# Shaping a minibinder against a phage tail assembly chaperone

A tryptophan, with its broad aromatic ring, marks this largely helical site on the phage tail assembly chaperone (TAC) of Kaistia soli. The binder has 78 residues and meets the target with two helices and the loop between them. Every structure and binding outcome here is computed, and nothing has been measured.

Target sequence: MELSNLRVNLVNIEQGAWVNKIPGLGDMALKVRGFGNADYERVSSELVAALPLAARGDEKESNRIATTLLVETVLLDWSGLTADAKPVPFSKEKAFELLSDPAYRDLANGVSWAAQRVARIFDDSIEADAKN

Starting design: SLRKKLKAMQKLEKLSIKKEVLKNIKDNFLESKRDDDDDDYDEEDIEEYEEFMEDRIEKVEEKMEYYMEKLLELIEED

Structure prediction before any mutation:
């Protein structure tokens, strides 16, 4: 086991980075923070604490919390999304609409995949070459 | 004391819900990817995702085990 393979990119987890080549999303890219970022942990605790006793253990409420966490604390931006050949700009409102809709589950799944992967992206090999 | 028992029970309940949320995120992804044979994604990447999410869930379960043992100790003191 190489020591560098044990390392995670804490900056990407907390501040976010662009992720491409996401299964099911084609040429789209997502800008995401990693799972376990400080806002994820804080908002998760707030949503659980606000849950009414009658709603505890309800699968629909757990799914709502999961969607809220992805939208509010993980997903920052997207590129390459179009509707009728026109770009769809990123907004938290549009993100919540799409991630709440089962017809767009590939987008929600892409967000969670990107969020786990972003911690292992180290883009040092892309620094500008001194070609000229 | 009753106060300490109540705190431990409340912590266990919160952790159980956090675990369920993580499991829902993981299971929704894995169910979708298992059913799609035409996807060009790398199977190793899917396994990496699964291992990551299971590790996070395991960490929550370890915290739940700690508070369960603490609750049992408090009950035995009474």
């Amino acid at each position: 086991m190489e020591l560098s393979n044990l390392r995670v990119n804490l900056v990407n987890i907390e501040q976010g980075a662009w992720v491409n080549k996401i299964p099911g999303l084609g040429d789209m890219a997502l800008k995401v923070r990693g799972f376990g970022n400080a806002d994820y942990e804080r908002v998760s605790s707030e949503l659980v604490a606000a849950l009414p006793l009658a709603a505890r253990g309800d699968e629909k409420e757990s799914n709502r919390i999961a969607t809220t966490l992805l939208v509010e604390t993980v997903l920052l931006d997207w590129s390459g999304l179009t509707a009728d050949a026109k770009p769809v700009p990123f907004s938290k409102e549009k993100a919540f609409e799409l991630l709440s809709d089962p017809a767009y589950r590939d987008l929600a799944n892409g967000v969670s995949w990107a969020a786990q992967r972003v911690a292992r992206i180290f883009d040092d090999s892309i620094e500008a070459d001194a070609k000229n | 004391s009753l106060r300490k028992k109540l705190k431990a029970m409340q912590k266990l309940e919160k952790l159980s819900i956090k675990k369920e949320v993580l499991k829902n995120i993981k299971d929704n992804f894995l169910e979708s990817k298992r059913d799609d044979d035409d996807d060009d994604y790398d199977e190793e990447d899917i396994e990496e995702y699964e291992e990551f999410m299971e590790d996070r869930i395991e960490k929550v379960e370890e915290k739940m085990e700690y508070y369960m043992e603490k609750l049992l100790e408090l009950i035995e003191e009474d």

Each trial makes substitutions in the binder and is compared with the working design, the best so far.

## Trial 1: Phe29 to Ile, Asp38 to Ser, Tyr49 to Phe

These substitutions probably impair binding severely. Binder Phe29 (first helix) and Tyr49 (second helix) both lie against target Trp113, while loop residue Asp38 has no lasting contact. The variant cannot be placed reliably. Losing one ring and the Tyr49 hydroxyl, a likely hydrogen-bond partner for target Ser112, could both matter.

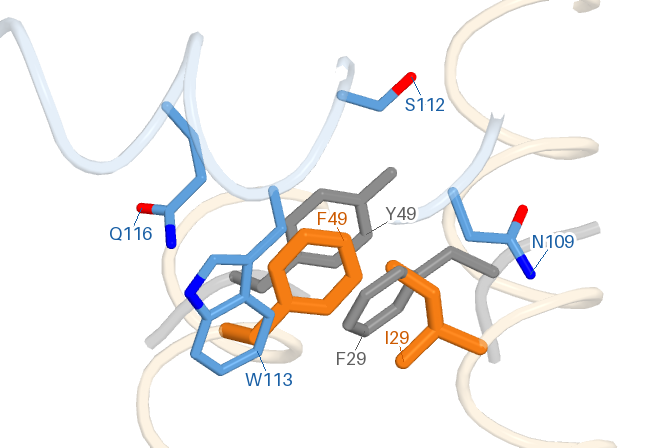
Tyr49 to Phe and Phe29 to Ile near target Ser112 and Trp113, with old side chains gray, new ones orange and target residues blue. Only one of the repeated predictions is pictured each time, with dashes for its possible hydrogen bonds; the text counts only contacts that most of the models share.

## Trial 2: Lys18 to Thr, Lys33 to Met, Tyr41 to Arg

Prediction places this trio far below the working design. In the first helix, Lys18 hydrogen-bonds to target Ser45 and Lys33 grazes target Asp106; in the loop, Tyr41 rests on target Pro23. No dependable pose emerges, and the cost cannot be divided among the three.

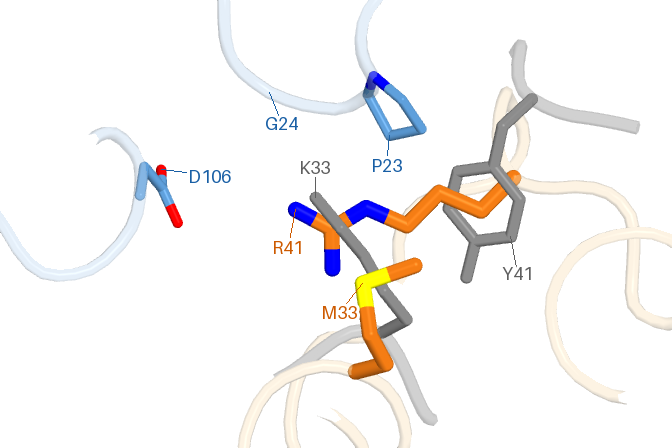
Tyr41 to Arg and Lys33 to Met near target Pro23, Gly24 and Asp106.

## Trial 3: Asp45 to Gln

Modelled binding improves after Asp45 to Gln. In the second helix, Asp45 only brushes target Trp113 and Arg117, whereas glutamine settles against Trp113. Its longer, neutral side chain plausibly suits the ring better. The substitution is carried forward.

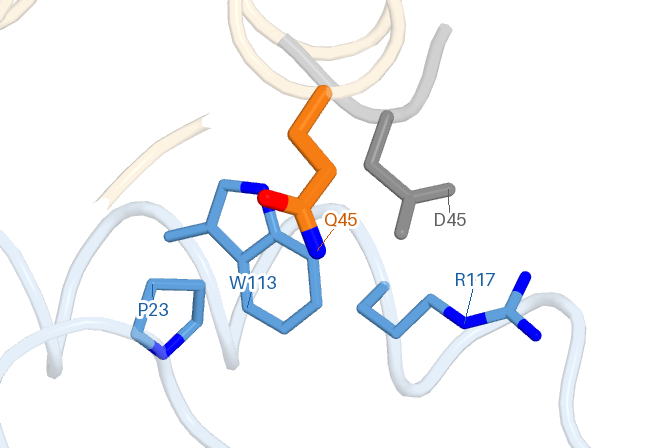
Asp45 to Gln near target Trp113 and Arg117.

## Trial 4: Asp40 to Glu

Built into the working design, Asp40 to Glu loosens predicted binding. The loop aspartate lies against target Pro23 and Gly24, near the like-charged Asp106. Glutamate instead hydrogen-bonds to the Gly24 backbone, which perhaps fails to repay the lost packing.

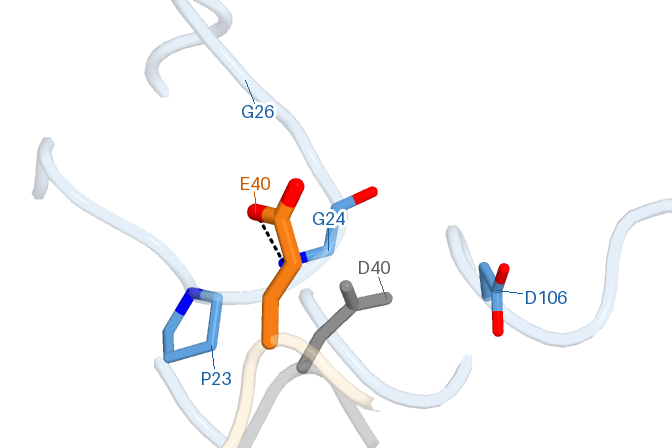
Asp40 to Glu near target Pro23, Gly24 and Asp106.

## Trial 5: Glu48 to Gln, Tyr49 to Ile, Phe52 to Lys

The computed verdict on these second-helix substitutions is unfavorable. Originally, Glu48 forms a salt bridge with target Arg117, Tyr49 covers target Trp113, and Phe52 meets target Phe35 and Gln116. The variant docks differently: Gln48 has no steady partner, Ile49 touches target Leu53, and Lys52 touches target Gly57. Removing a charge and two rings may unseat the helix.

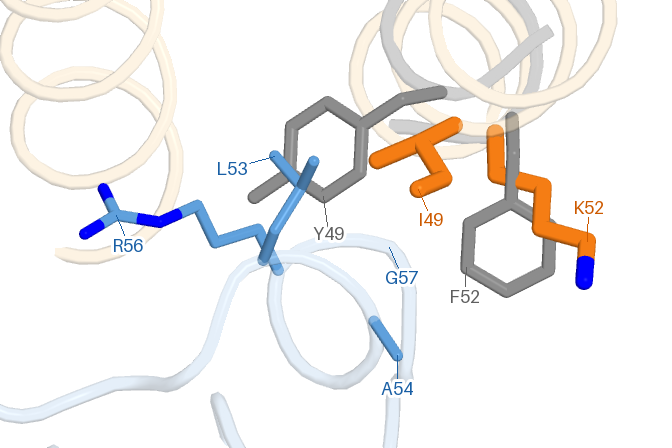
Tyr49 to Ile and Phe52 to Lys near target Leu53 and Gly57, with the old binder laid onto the new pose.

## Trial 6: Asn28 to His, Glu48 to Asn, Phe52 to Met

A large impairment is probable with this set. First-helix Asn28 only skims target Asn63 and Asn109, but the other substitutions again remove the acid facing target Arg117 and the ring against target Phe35. The model finds no convincing pose, leaving individual effects unresolved.

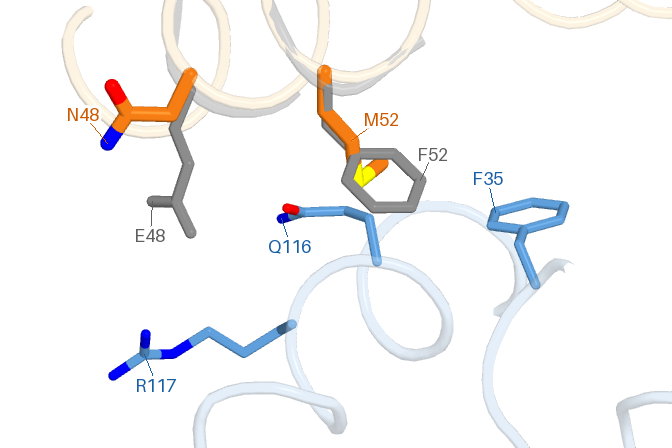
Phe52 to Met and Glu48 to Asn near target Phe35, Gln116 and Arg117, with the variant laid onto the earlier pose.

## Trial 7: Gln10 to Asp, Lys14 to Ile, Lys18 to Gln

Prediction puts these first-helix substitutions above the working design. Position 10, previously unpaired, gains a salt bridge to target Arg56. Ile14 keeps the contact with target Val48, now through a wholly nonpolar side chain. Gln18 hydrogen-bonds to target Ser44 as well as Ser45. Any of these could help, and all are carried forward.

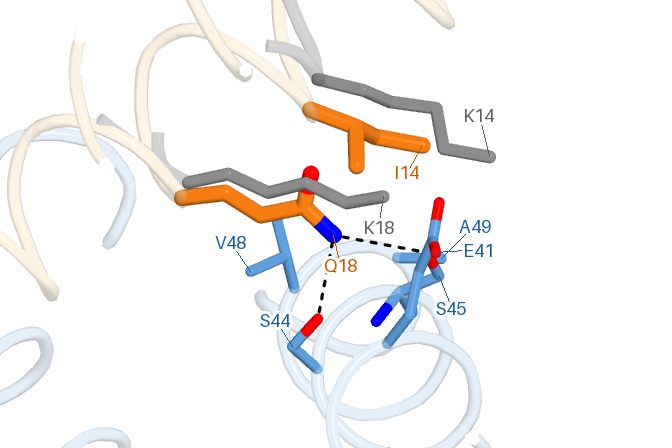
Lys18 to Gln and Lys14 to Ile near target Ser44, Ser45 and Val48.

## Trial 8: Asp10 to Lys, Phe29 to Lys, Tyr41 to Trp

Modelled binding deteriorates sharply after these substitutions, and the pose becomes uncertain. Lys10 puts a positive charge where aspartate paired with target Arg56, and Lys29 removes a ring from target Trp113. Trp41 replaces a tyrosine that now touches Trp113 and hydrogen-bonds to the target's Pro23 backbone. Each is a plausible liability.

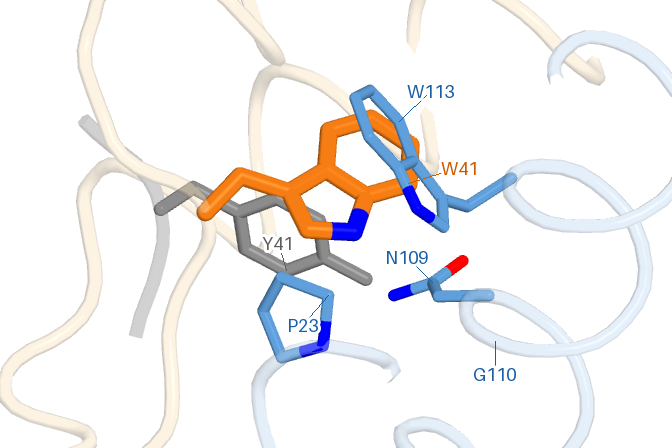
Tyr41 to Trp near target Pro23 and Trp113, with the variant laid onto the earlier pose.

## Trial 9: Asp10 to Lys, Glu13 to Asp, Tyr49 to Arg

Introduced together, these substitutions greatly loosen predicted binding. Both first-helix acids pair with target Arg56; here one is reversed in charge and the other shortened. Tyr49 also gives up the ring that spans target Ser112, Trp113 and Gln116. With no trustworthy pose, these remain candidate explanations.

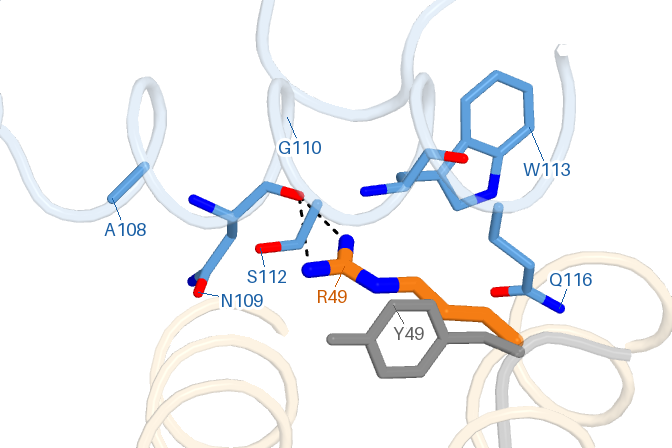
Tyr49 to Arg near target Ser112, Trp113 and Gln116.

## Trial 10: Val21 to Trp, Ile25 to Phe, Tyr41 to Leu

The computed verdict on this combination is strongly unfavorable. In the first helix, Val21 sits on target Ser62, Ile65 and Ala66, and Ile25 on target Phe35 and Ala66. The larger rings reach further, including to target Leu69 and Leu70. However, Leu41 keeps only its packing on target Pro23, and binder Glu20 and Ser32 lose their hydrogen bonds. The added bulk may displace the helix.

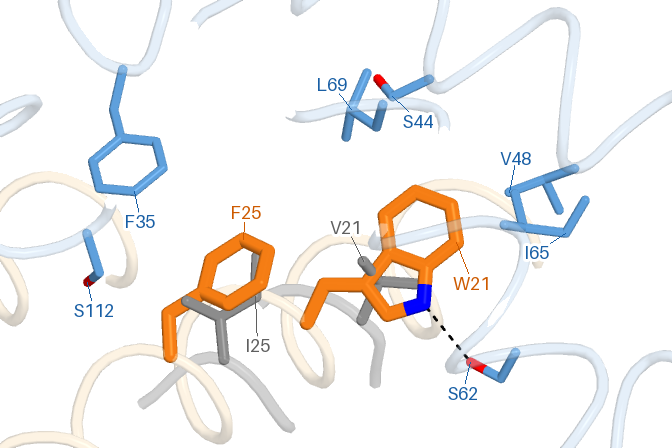
Val21 to Trp and Ile25 to Phe near target Phe35, Ser62, Ile65 and Leu69.

## Trial 11: Ile25 to Tyr

Ile25 to Tyr probably impairs binding heavily. Isoleucine fits against target Phe35 and Ala66, whereas tyrosine yields no reliable pose. Together with the phenylalanine variant, this suggests too little room for a ring.

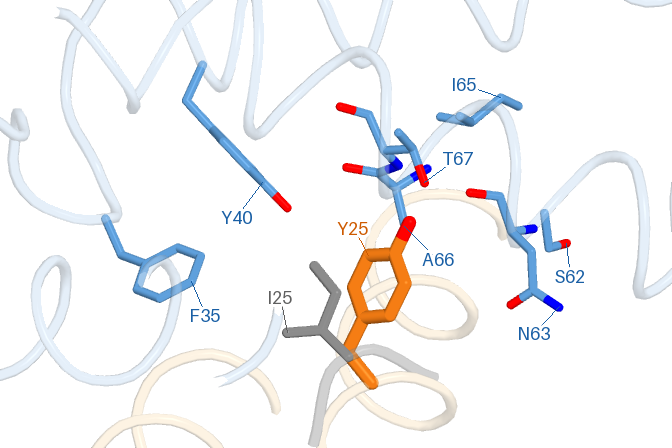
Ile25 to Tyr near target Phe35 and Ala66, with the variant laid onto the earlier pose.

## Trial 12: Glu13 to Ala, Asn28 to Tyr, Arg56 to Gln

Prediction ranks this trio far beneath the working design. Ala13 loses the salt bridge to target Arg56. The binder's own Arg56, in the second helix, lies on target Phe35, and glutamine there keeps no steady contact. Tyr28 reaches target Arg105, but the combination still loses ground.

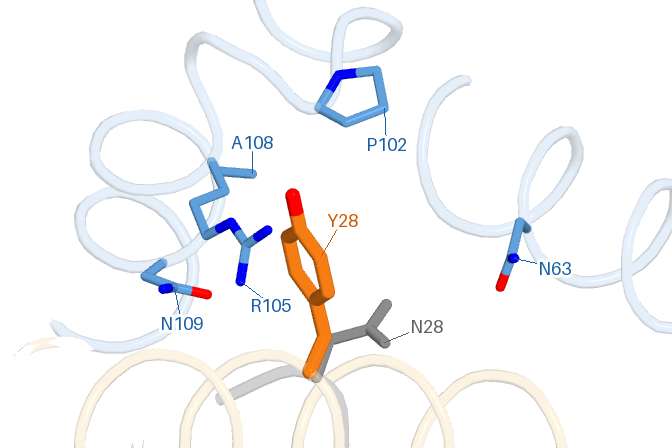
Asn28 to Tyr near target Asn63, Arg105 and Asn109.

## Trial 13: Asp10 to His, Ile14 to Val, Glu48 to Asn

Modelled binding falls steeply after these substitutions, with no credible pose. They remove acids paired with target Arg56 and Arg117 and trim the side chain on target Val48. The lost salt bridges are the likelier cause.

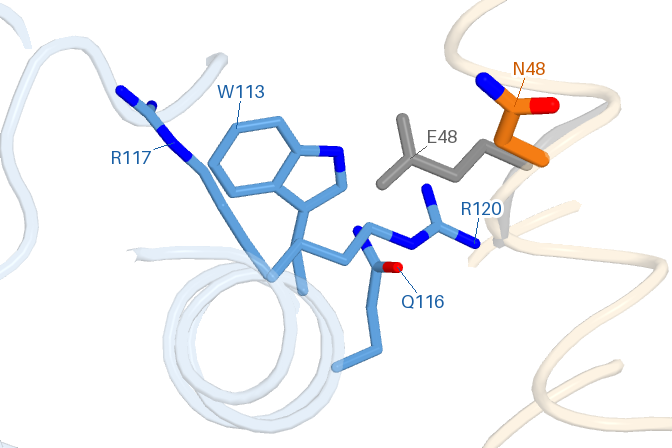
Glu48 to Asn near target Gln116, Arg117 and Arg120.

## Trial 14: Phe52 to Arg

Placed in the working design, Phe52 to Arg greatly weakens predicted binding. Packing on target Phe35 and Gln116 disappears, and the new positive charge sits near target Arg120. Lost nonpolar contact and repulsion probably both contribute.

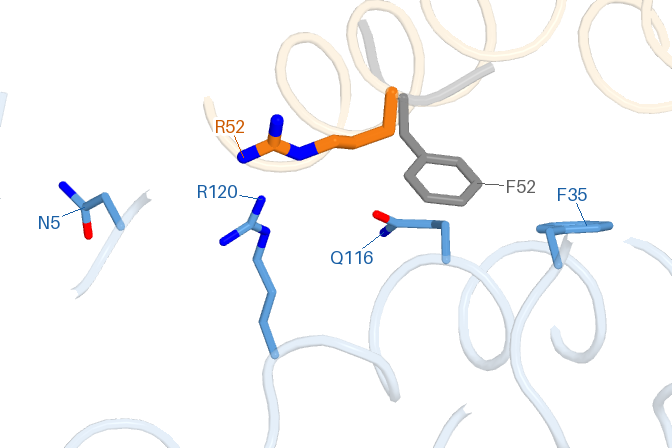
Phe52 to Arg near target Phe35, Gln116 and Arg120.

## Trial 15: Ile14 to Val

The computed verdict on Ile14 to Val is neutral. Both residues rest on target Val48, so the extra carbon seems dispensable. This points toward the other substitutions in trial 13. The working design keeps isoleucine.

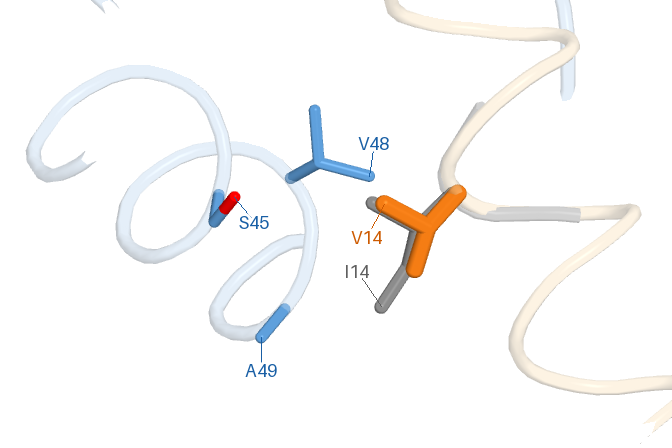
Ile14 to Val near target Val48.

## Trial 16: Asn28 to Ile

Asn28 to Ile is a probable major impairment. Either side chain makes only glancing contact with target Asn63 and Asn109, so the contacts do not explain the loss.

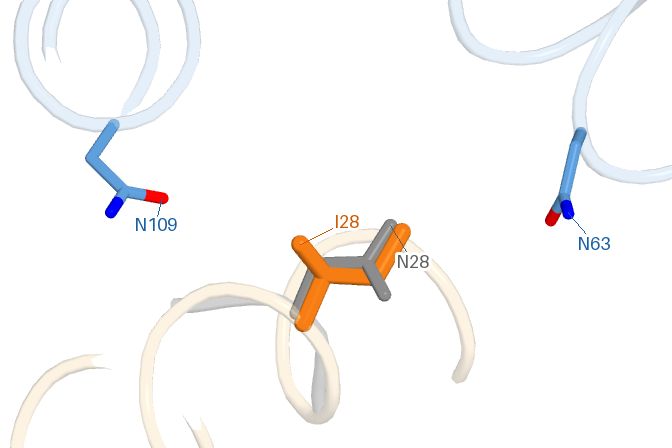
Asn28 to Ile near target Asn63 and Asn109.

## Trial 17: Ile17 to Val, Glu20 to Lys, Asn24 to Ile

Prediction places these first-helix substitutions above the working design. Val17 retains packing on target Val48 and Arg56. Lys20 still lies on target Ser62 but moves its hydrogen bond from that serine to the target's Gly57 backbone. Ile24 trades a hydrogen bond to target Asn63 for packing on Ser62 and Asn63. The backbones of binder Asn28 and Phe29 also gain hydrogen bonds to target Asn109, suggesting a better-seated helix. All three are kept, with their separate contributions unknown.

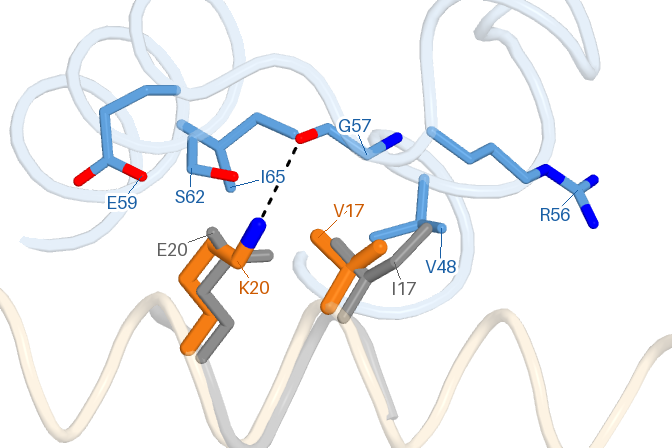
Ile17 to Val and Glu20 to Lys near target Val48, Arg56, Gly57 and Ser62.

## The resulting design

The best design combines the substitutions from trials 3, 7 and 17. It is predicted to bind far better than the start, with a confidently modelled interface.

Final design: SLRKKLKAMDKLEILSVQKKVLKIIKDNFLESKRDDDDDDYDEEQIEEYEEFMEDRIEKVEEKMEYYMEKLLELIEED

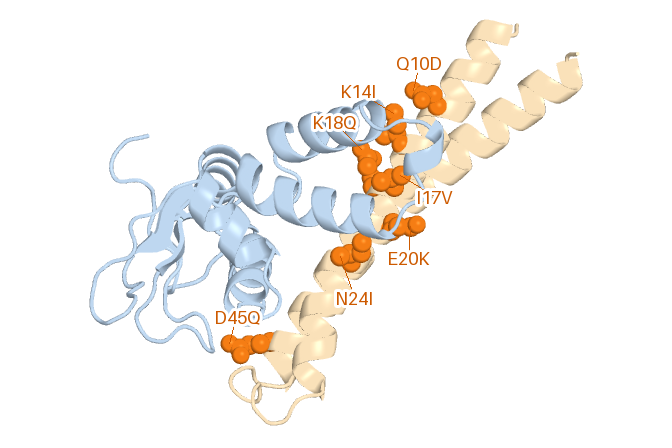
The final complex, with the target pale blue, the binder pale orange and side chains that differ from the start as orange spheres.

## What this target wants from a binder

Along the binder's first helix, the predictions favor compact nonpolar residues: isoleucine or valine at 14 and 17 against target Val48, and Val21 and Ile25 around target Ala66. Gln18, Lys20 and Ile24 complete that face, though each arrived as part of a group.

The favored designs surround target Trp113 with binder Phe29, Tyr41, Gln45 and Tyr49, and set binder Phe52 against target Phe35. They offer acids to the target's arginines: Asp10 and Glu13 to Arg56, and Glu48 to Arg117. Support for these acids, and for the rings at 29, 41 and 49, comes from combined substitutions only.

Single substitutions give the clearest predicted warnings: avoid tyrosine at binder position 25, isoleucine at 28, glutamate at 40 and arginine at 52.